A serine at the start of a helix, flanked by an aspartate and a leucine, is the most distinctive residue of this site on a bacterial carrier domain-containing protein. To one side of it lie acidic loops, and to the other a hydrophobic helical surface with a lysine nearby.

Target sequence: MTLEQKIALLAETIETDSKNLILARSLDSLDEWDSLALISLIGMFSKSFGRNIPVETLKEFKTVQDIVNEMHE

The binder is a nanobody, with this starting sequence: QVQLVESGGGLVQAGDSLRLACAASGITLSSFSVGWFRQAPGKEREYIARILWRNDRAYYADSVKGRYTISRDNAKNTAYLQMNSLKPEDTANYYCAAIPRDPSLAGGDFGIYWGQGTQVTVSS

Predicted starting complex, target first:
């Protein structure tokens, strides 16, 4: 998956515009980053990458880059 | 004591409209994103709409896009779901949810407050 494809999938997952997902952007600066976004992210990792990342790990993410780093099989 | 109470459900015919309300007490609803979900008999709960905590930006599942409108009235501590062009497949128990901003505070329920639900039944 290219970086552009990963950003598009993430934007769809958390219901935000791809332009908001600059890698260095702080997740807590995104209005869409709420508990529903976290639930959707868990589902996305399982469905698209076959990964069951612990929720405690996902809660520690700070930036868009942190999520993108984990978007692999 | 946090409580969300849905109202406005009922039995209607295909093509009709309904407006659901979600009245909150024990929290300031404008500090939360508000979601609407539905559950048909024998099916899993389905996400259908969300209005963001900071502003009036709203998002919709494809199944309801163009037919449903989520809104809120902060002065009444209440959120709404306007449902137009109802179809029999929209028959479900409808739940509102107050969705916390900070995922790091999420427990097993992700810190979400749920209402009791209001039934919508759409006859053909």
């Amino acid at each position: 998956m290219t970086l552009e494809q990963k950003i598009a999938l993430l934007a769809e997952t958390i219901e935000t515009d791809s332009k908001n997902l600059i890698l260095a952007r702080s997740l807590d600066s995104l209005d869409e980053w709420d508990s529903l976004a976290l639930i959707s992210l868990i589902g996305m990792f399982s469905k698209s990458f076959g990964r069951n990342i612990p929720v405690e790990t996902l809660k520690e993410f700070k930036t868009v880059q942190d999520i993108v780093n984990e978007m692999h099989e | 004591q946090v409580q969300l109470v849905e109202s406005g459900g009922g039995l209607v015919q295909a093509g009709d409209s309904l407006r659901l309300a979600c009245a909150a007490s024990g929290i300031t609803l404008s500090s939360f994103s508000v979601g609407w979900f539905r559950q048909a008999p024998g099916k899993e709960r389905e996400y259908i709409a969300r209005i963001l905590w900071r502003n009036d930006r709203a998002y919709y599942a494809d199944s309801v896009k163009g037919r449903y409108t989520i809104s809120r009235d902060n002065a009444k501590n209440t959120a709404y779901l306007q449902m137009n062009s109802l179809k029999p497949e929209d028959t479900a128990n409808y739940y509102c949810a107050a969705i916390p901003r900070d995922p790091s505070l999420a427990g097993g329920d992700f810190g979400i407050y749920w209402g009791q639900g209001t039934q919508v039944t759409v006859s053909s």

Residues are numbered sequentially along each chain, without an antibody numbering scheme. All structures and effects described here come from a prediction model, and real binding may differ.

In the starting design, the binder's CDR1 and CDR2 face the target's acidic Glu15, Asp31, Glu32 and Asp34. CDR3 covers the central serine, Ser35, and reaches the target's Leu38, Ile39, Ile42, Val55 and Lys59. The binder's framework residues Phe37 and Tyr47 lie against target Leu36.

## Round 1: Asn55Arg + Ser104Ala

The binder's Asn55, in CDR2, hydrogen-bonds to target Asp31, while Ser104, in CDR3, only grazes target Lys59. Together, Asn55Arg + Ser104Ala are predicted to be beneficial, and this design becomes the running best.

Arg55 gives up the hydrogen bond, and neither new residue makes much contact. However, the backbone of binder Gly108 and Asp109 now bonds to Lys59. The gain may come from a better seated CDR3, though this round cannot separate the two changes.

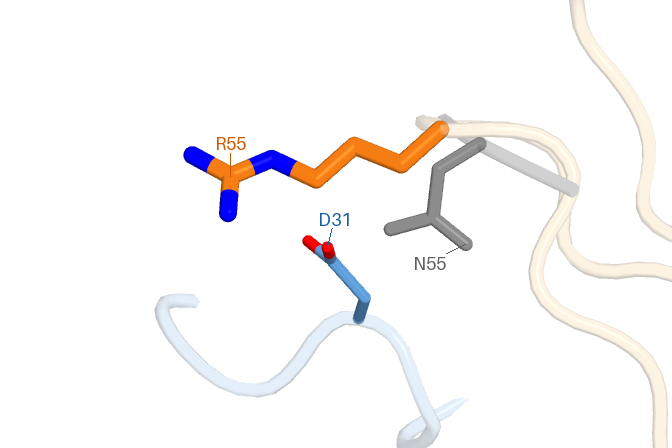
Asn55Arg beside target Asp31, with the old side chain in gray, the new one in orange and the target in blue. In every panel, a dashed line is a polar contact in that particular model; a bond that most other predictions lack is treated as absent in the text.

## Round 2: Ala106Leu

Ala106Leu enlarges a CDR3 residue that lightly brushes target Ser35 and Lys59. The change is predicted to be deleterious, so alanine stays.

Leu106 bonds to Lys59 through its backbone, but binder Gly108 and Asp109 lose their bonds to that lysine. The extra bulk probably shifts the loop without finding a hydrophobic partner.

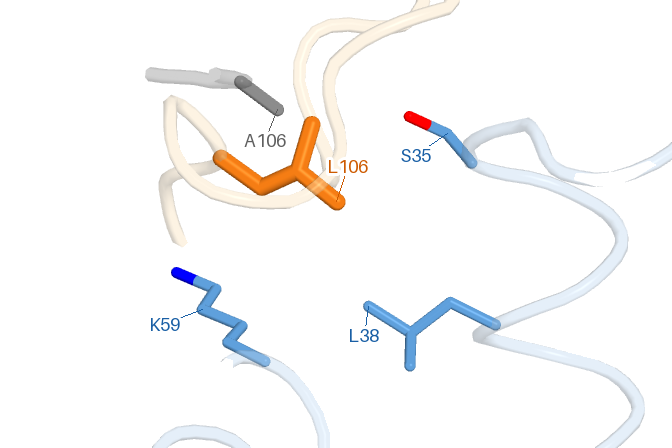
Ala106Leu with target Ser35, Leu38 and Lys59.

## Round 3: Ile99Leu

Ile99, in CDR3, rests against target Asp34, Ser35 and Leu36. Ile99Leu, which merely moves a branch along the side chain, is predicted to be deleterious and is dropped.

Leu99 keeps only the contact with Leu36, and the backbone of binder Phe110 loses its hydrogen bond to Ser35. Branching close to the backbone seems to suit the start of this target helix.

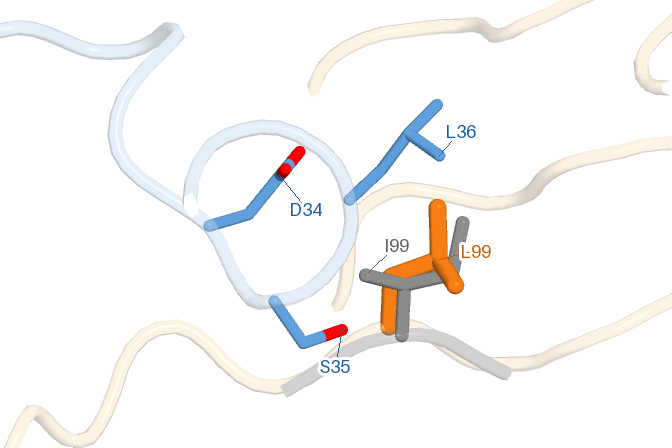
Ile99Leu with target Asp34, Ser35 and Leu36.

## Round 4: Phe110Leu

Phe110Leu removes a CDR3 ring that lies across target Leu38, Ile39 and Ile42, at a position whose backbone bonds to Ser35. The predicted effect is deleterious, and the running best is unchanged.

Leu110 keeps the backbone bond and touches Leu38, Ile39 and Val55, but misses Ile42. The bonds to target Lys59 also move from binder Gly108 and Asp109 to Gly107. Leucine is plausibly too small to span this hydrophobic patch.

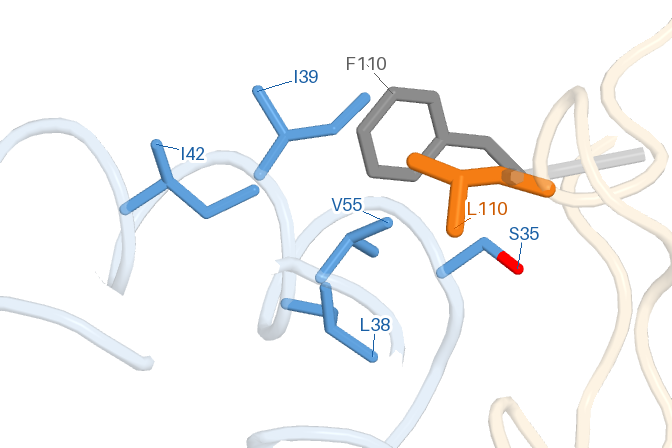
Phe110Leu among target Ser35, Leu38, Ile39, Ile42 and Val55.

## Round 5: Ile112Val

Ile112, late in CDR3, sits against target Ser35, and Ile112Val shortens it by one carbon. This is predicted to be strongly deleterious, so isoleucine remains.

Val112 only skims Ser35 and Ile39, and binder Gly108 and Asp109 let go of target Lys59. A close fit here may help brace the rest of the loop.

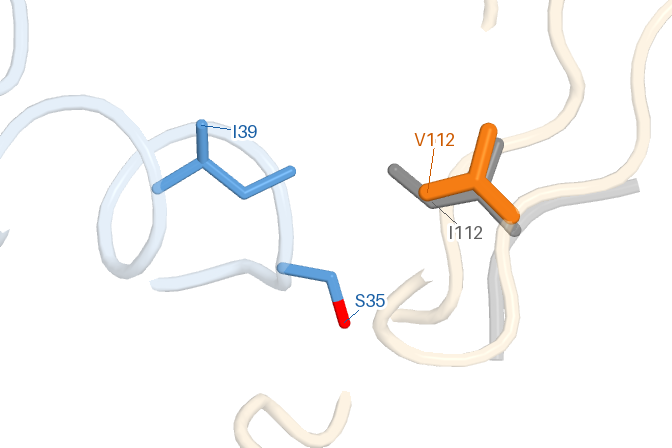
Ile112Val near target Ser35 and Ile39.

## Round 6: Ser33Gln

In CDR1, Ser33 hydrogen-bonds to target Asp34. Ser33Gln puts a longer polar side chain there, is predicted to be strongly deleterious, and is discarded.

The model cannot place this binder on the target reliably, so there are no new contacts to interpret. Glutamine may be too long for the space beside Asp34, but that is conjecture.

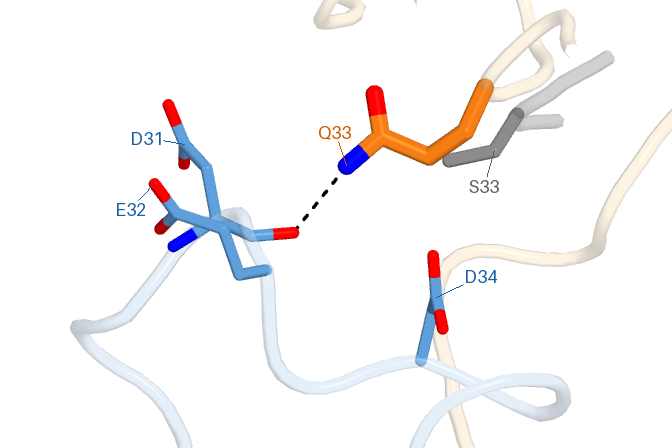
Ser33Gln with target Asp31, Glu32 and Asp34.

## Round 7: Ser33Asn + Phe110Asn

Ser33Asn + Phe110Asn replaces both the CDR1 serine bonded to target Asp34 and the CDR3 ring covering target Leu38, Ile39 and Ile42. The pair is predicted to be deleterious and is not carried forward.

Asn33 keeps the bond to Asp34 and adds one to the backbone of target Asp31. Asn110 retains its backbone bond to target Ser35, but of the hydrophobic patch it touches only Ile39. Lost nonpolar contact is the likelier cost, although the pairing leaves that uncertain.

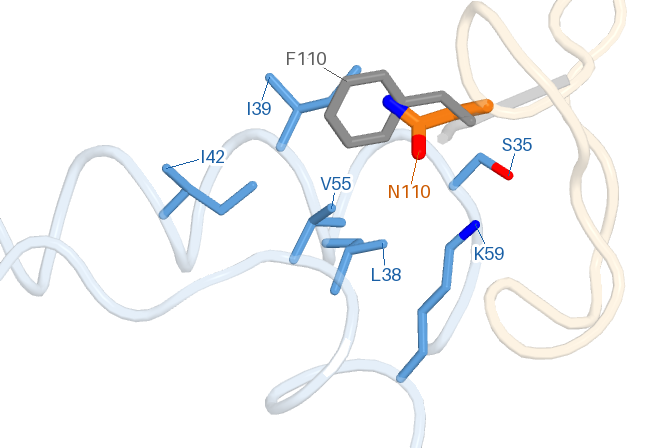
Phe110Asn with target Ser35, Leu38, Ile39, Ile42, Val55 and Lys59.

## Round 8: Arg57Phe

Arg57, in CDR2, forms a salt bridge with target Glu32. Trading its charge for an aromatic ring, in Arg57Phe, is predicted to be deleterious, and arginine is kept.

Phe57 finds no lasting contact with the target. Binder Arg55 takes over the salt bridge, while Gly108 and Asp109 lose their bonds to target Lys59. A nonpolar ring presumably has little to offer this acidic loop.

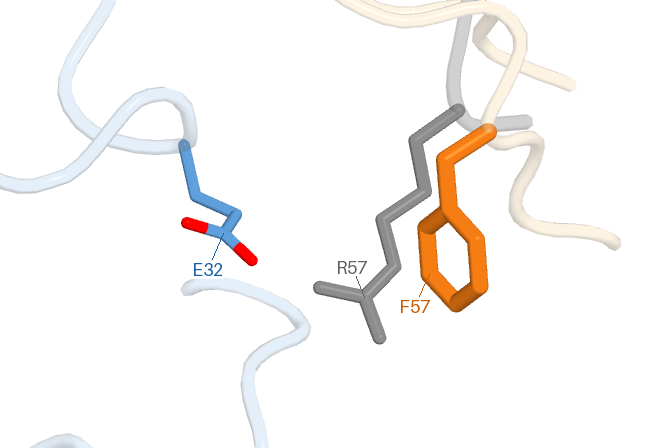
Arg57Phe beside target Glu32.

## Round 9: Pro103Ile + Ile112Phe

Both changes in Pro103Ile + Ile112Phe fall in CDR3, where Pro103 nestles against target Trp33, Asp34 and Leu38, and Ile112 against Ser35. Their combined effect is predicted to be deleterious, leaving the running best as it is.

Ile103 keeps the proline's partners, and Phe112 extends to target Leu36 and Ile39. Yet the bonds from binder Gly108 and Asp109 to target Lys59 disappear. Either larger side chain, or both, may be reshaping the loop.

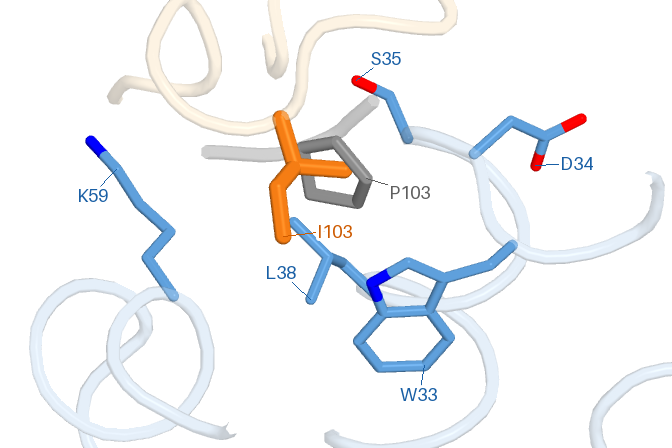
Pro103Ile with target Trp33, Asp34, Ser35, Leu38 and Lys59.

## Round 10: Pro100Thr

Pro100, in CDR3, shares a backbone-to-backbone hydrogen bond with target Ser35. The prediction for Pro100Thr is strongly deleterious, and proline stays.

Thr100 preserves that bond and adds another from its backbone to Ser35, but binder Pro103 comes away from target Trp33 and Asp34. Proline restricts backbone rotation, so its likely job here is to position the residues that follow.

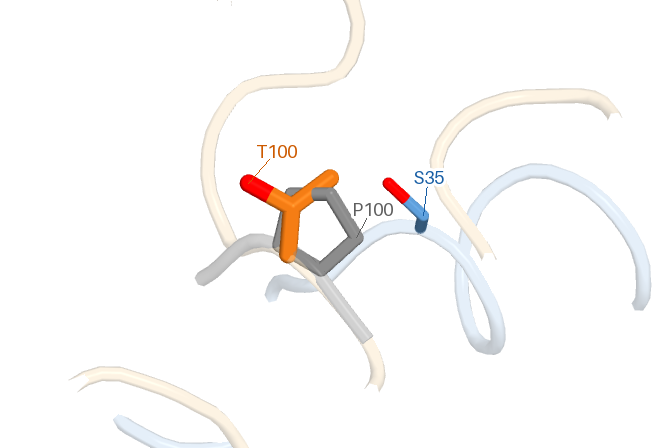
Pro100Thr beside target Ser35.

## Round 11: Arg55Asn

Arg55Asn restores the original CDR2 residue in place of an arginine that scarcely reaches target Asp31. It is predicted to be neutral, and the running best keeps Arg55.

Asn55 regains its hydrogen bond to Asp31 with no evident advantage. This variant differs from the start only by Ser104Ala, which points to that change as the source of the gain in round 1.

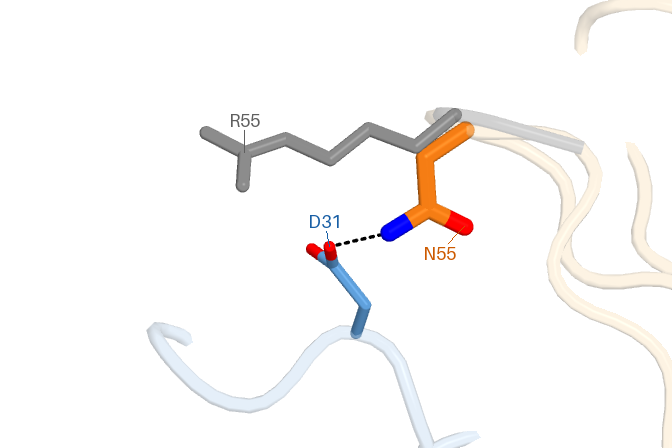
Arg55Asn beside target Asp31.

## Round 12: Arg54Lys

Arg54, in CDR2, leans on target Asp31, and Arg54Lys conserves its positive charge. The swap is predicted to be deleterious and is set aside.

Lys54 still touches Asp31, and no contact is lost elsewhere, so the contacts do not explain the result.

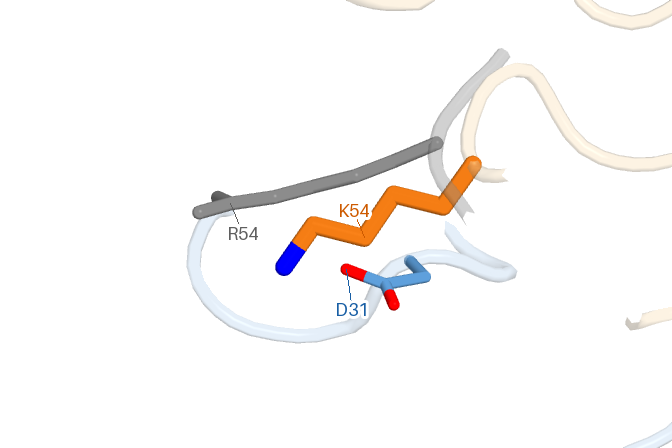
Arg54Lys beside target Asp31.

## Round 13: Gly107Pro

Gly107Pro alters a CDR3 residue that has no stable contact with the target. The change is predicted to be beneficial and joins the running best.

Pro107 also stays clear of the target, but the backbone of binder Pro103 gains a hydrogen bond to target Lys59. Binder Asp102 comes near target Asp28, a potentially repulsive pairing. Replacing flexible glycine with proline may hold the loop in a shape favorable enough to outweigh this.

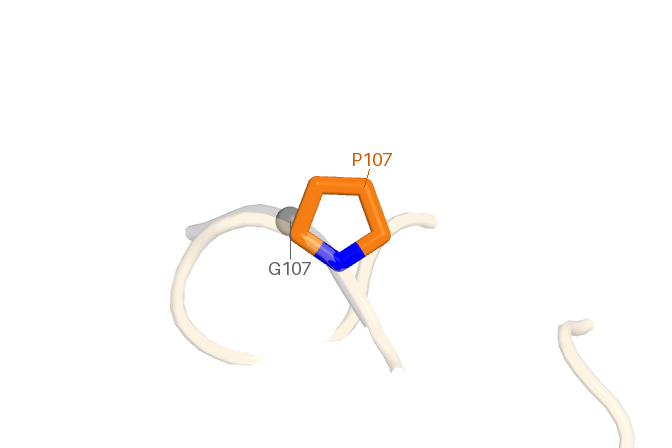
Gly107Pro, with no target residue close enough to be drawn.

## Round 14: Pro100Asp

Pro100Asp puts a negative charge at the CDR3 position whose backbone pairs with that of target Ser35. It is predicted to be strongly deleterious and is not adopted.

Like threonine, aspartate keeps that bond and adds a backbone bond to Ser35. Meanwhile binder Pro103 and Gly108 lose their bonds to target Lys59, and Asp109 leaves target Val55. Similar outcomes for a neutral and a charged replacement suggest that losing the proline ring is the main cost.

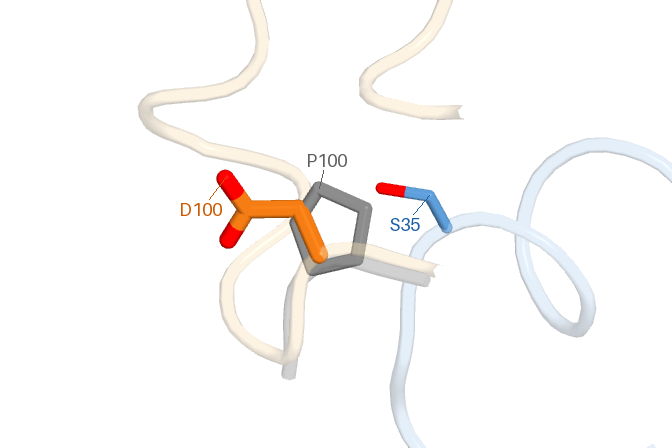
Pro100Asp beside target Ser35.

## Round 15: Pro103Ile

Pro103Ile now comes alone, replacing a proline that touches target Trp33, Asp34 and Leu38 and bonds through its backbone to Lys59. The model predicts a deleterious effect, so Pro103 is retained.

Ile103 touches all of these and Ser35 as well, but neither it nor binder Ala106 keeps a backbone bond to Lys59. Broader side-chain contact apparently does not compensate for the geometry that proline provides.

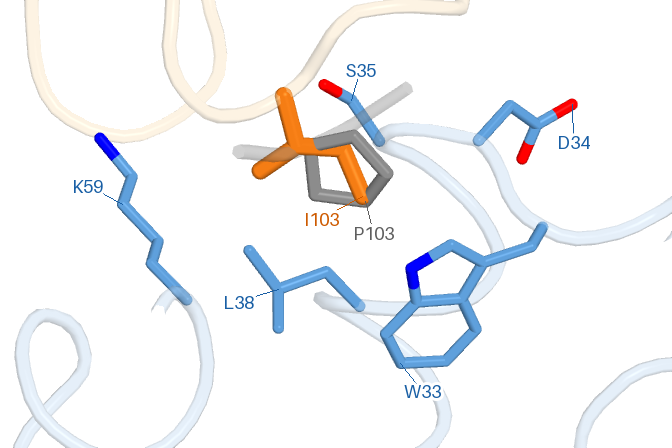
Pro103Ile among target Trp33, Asp34, Ser35, Leu38 and Lys59.

## Round 16: Ile112Phe

Ile112Phe, also on its own, enlarges the CDR3 side chain next to target Ser35. The result is predicted to be strongly deleterious, and the running best stands.

Phe112 reaches Ser35, Leu36 and Ile39, but binder Phe37 loses target Leu36 and binder Pro103 loses target Trp33. The ring probably displaces its neighbors. Taken with the valine result, this suggests a narrow tolerance for size.

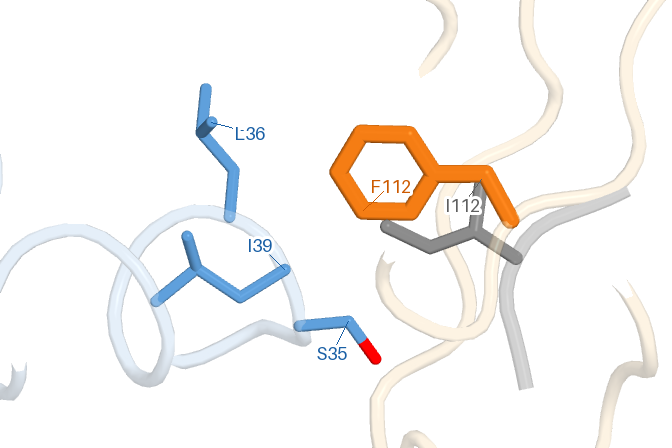
Ile112Phe with target Ser35, Leu36 and Ile39.

## Round 17: Ser33Asn

Ser33Asn revisits the CDR1 serine bonded to target Asp34, this time with binder Phe110 intact. It is predicted to be beneficial and is carried forward.

Asn33 both bonds to and rests against Asp34, and it also bonds to the backbone of target Asp31. Binder Trp53 gains contact with the Asp31 side chain, including a hydrogen bond, though Tyr59 loses its bond to the backbone of target Glu15. Asparagine seems long enough to bridge the two aspartates, where glutamine may overshoot. The result also implicates Phe110Asn in round 7, although that design lacks Pro107.

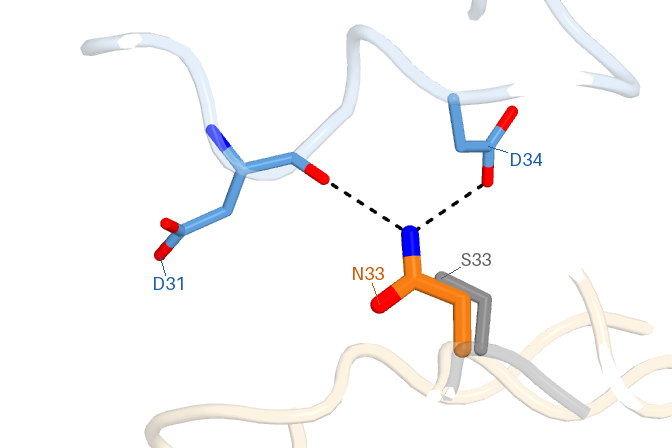
Ser33Asn with target Asp31 and Asp34.

## The resulting design

The best design overall carries Ser33Asn + Asn55Arg + Ser104Ala + Gly107Pro. Relative to the start, the set is predicted to be strongly beneficial, and the interface is modelled with confidence.

Final sequence: QVQLVESGGGLVQAGDSLRLACAASGITLSSFNVGWFRQAPGKEREYIARILWRRDRAYYADSVKGRYTISRDNAKNTAYLQMNSLKPEDTANYYCAAIPRDPALAPGDFGIYWGQGTQVTVSS

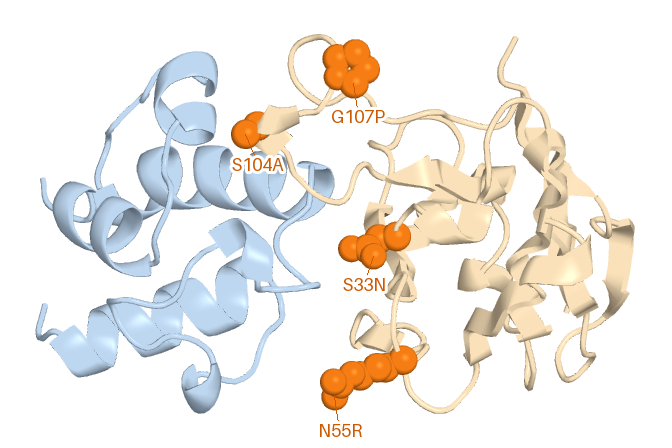
The whole final complex, with the target in pale blue, the binder in pale orange and the side chains that differ from the start as orange spheres.

Against the target's acidic loops, the predictions favor hydrogen-bond donors and positive charges of suitable reach. Binder Asn33 links target Asp31 and Asp34, and arginine is preferred to lysine at binder position 54 and to phenylalanine at 57. Binder Arg50 forms salt bridges with target Glu15 and Asp34, with Tyr47, Trp53 and Tyr59 adding hydrogen bonds nearby, though no round tests these positions.

Against the target's helices, the predictions favor closely fitted hydrophobic side chains: isoleucine at binder positions 99 and 112 around target Ser35, and phenylalanine at 110 across Leu38, Ile39, Ile42 and Val55. They also favor prolines at 100, 103 and 107 and alanine at 104, probably because these shape CDR3 so that its backbone meets target Ser35 and Lys59.

The changes to avoid, on these predictions, are replacing Pro100 or Pro103, shrinking Phe110, altering the size or branching of the two isoleucines, enlarging Ala106, and extending position 33 to glutamine. On this target, a new local contact tends to be a poor trade when it disturbs the contacts that the rest of CDR3 already makes.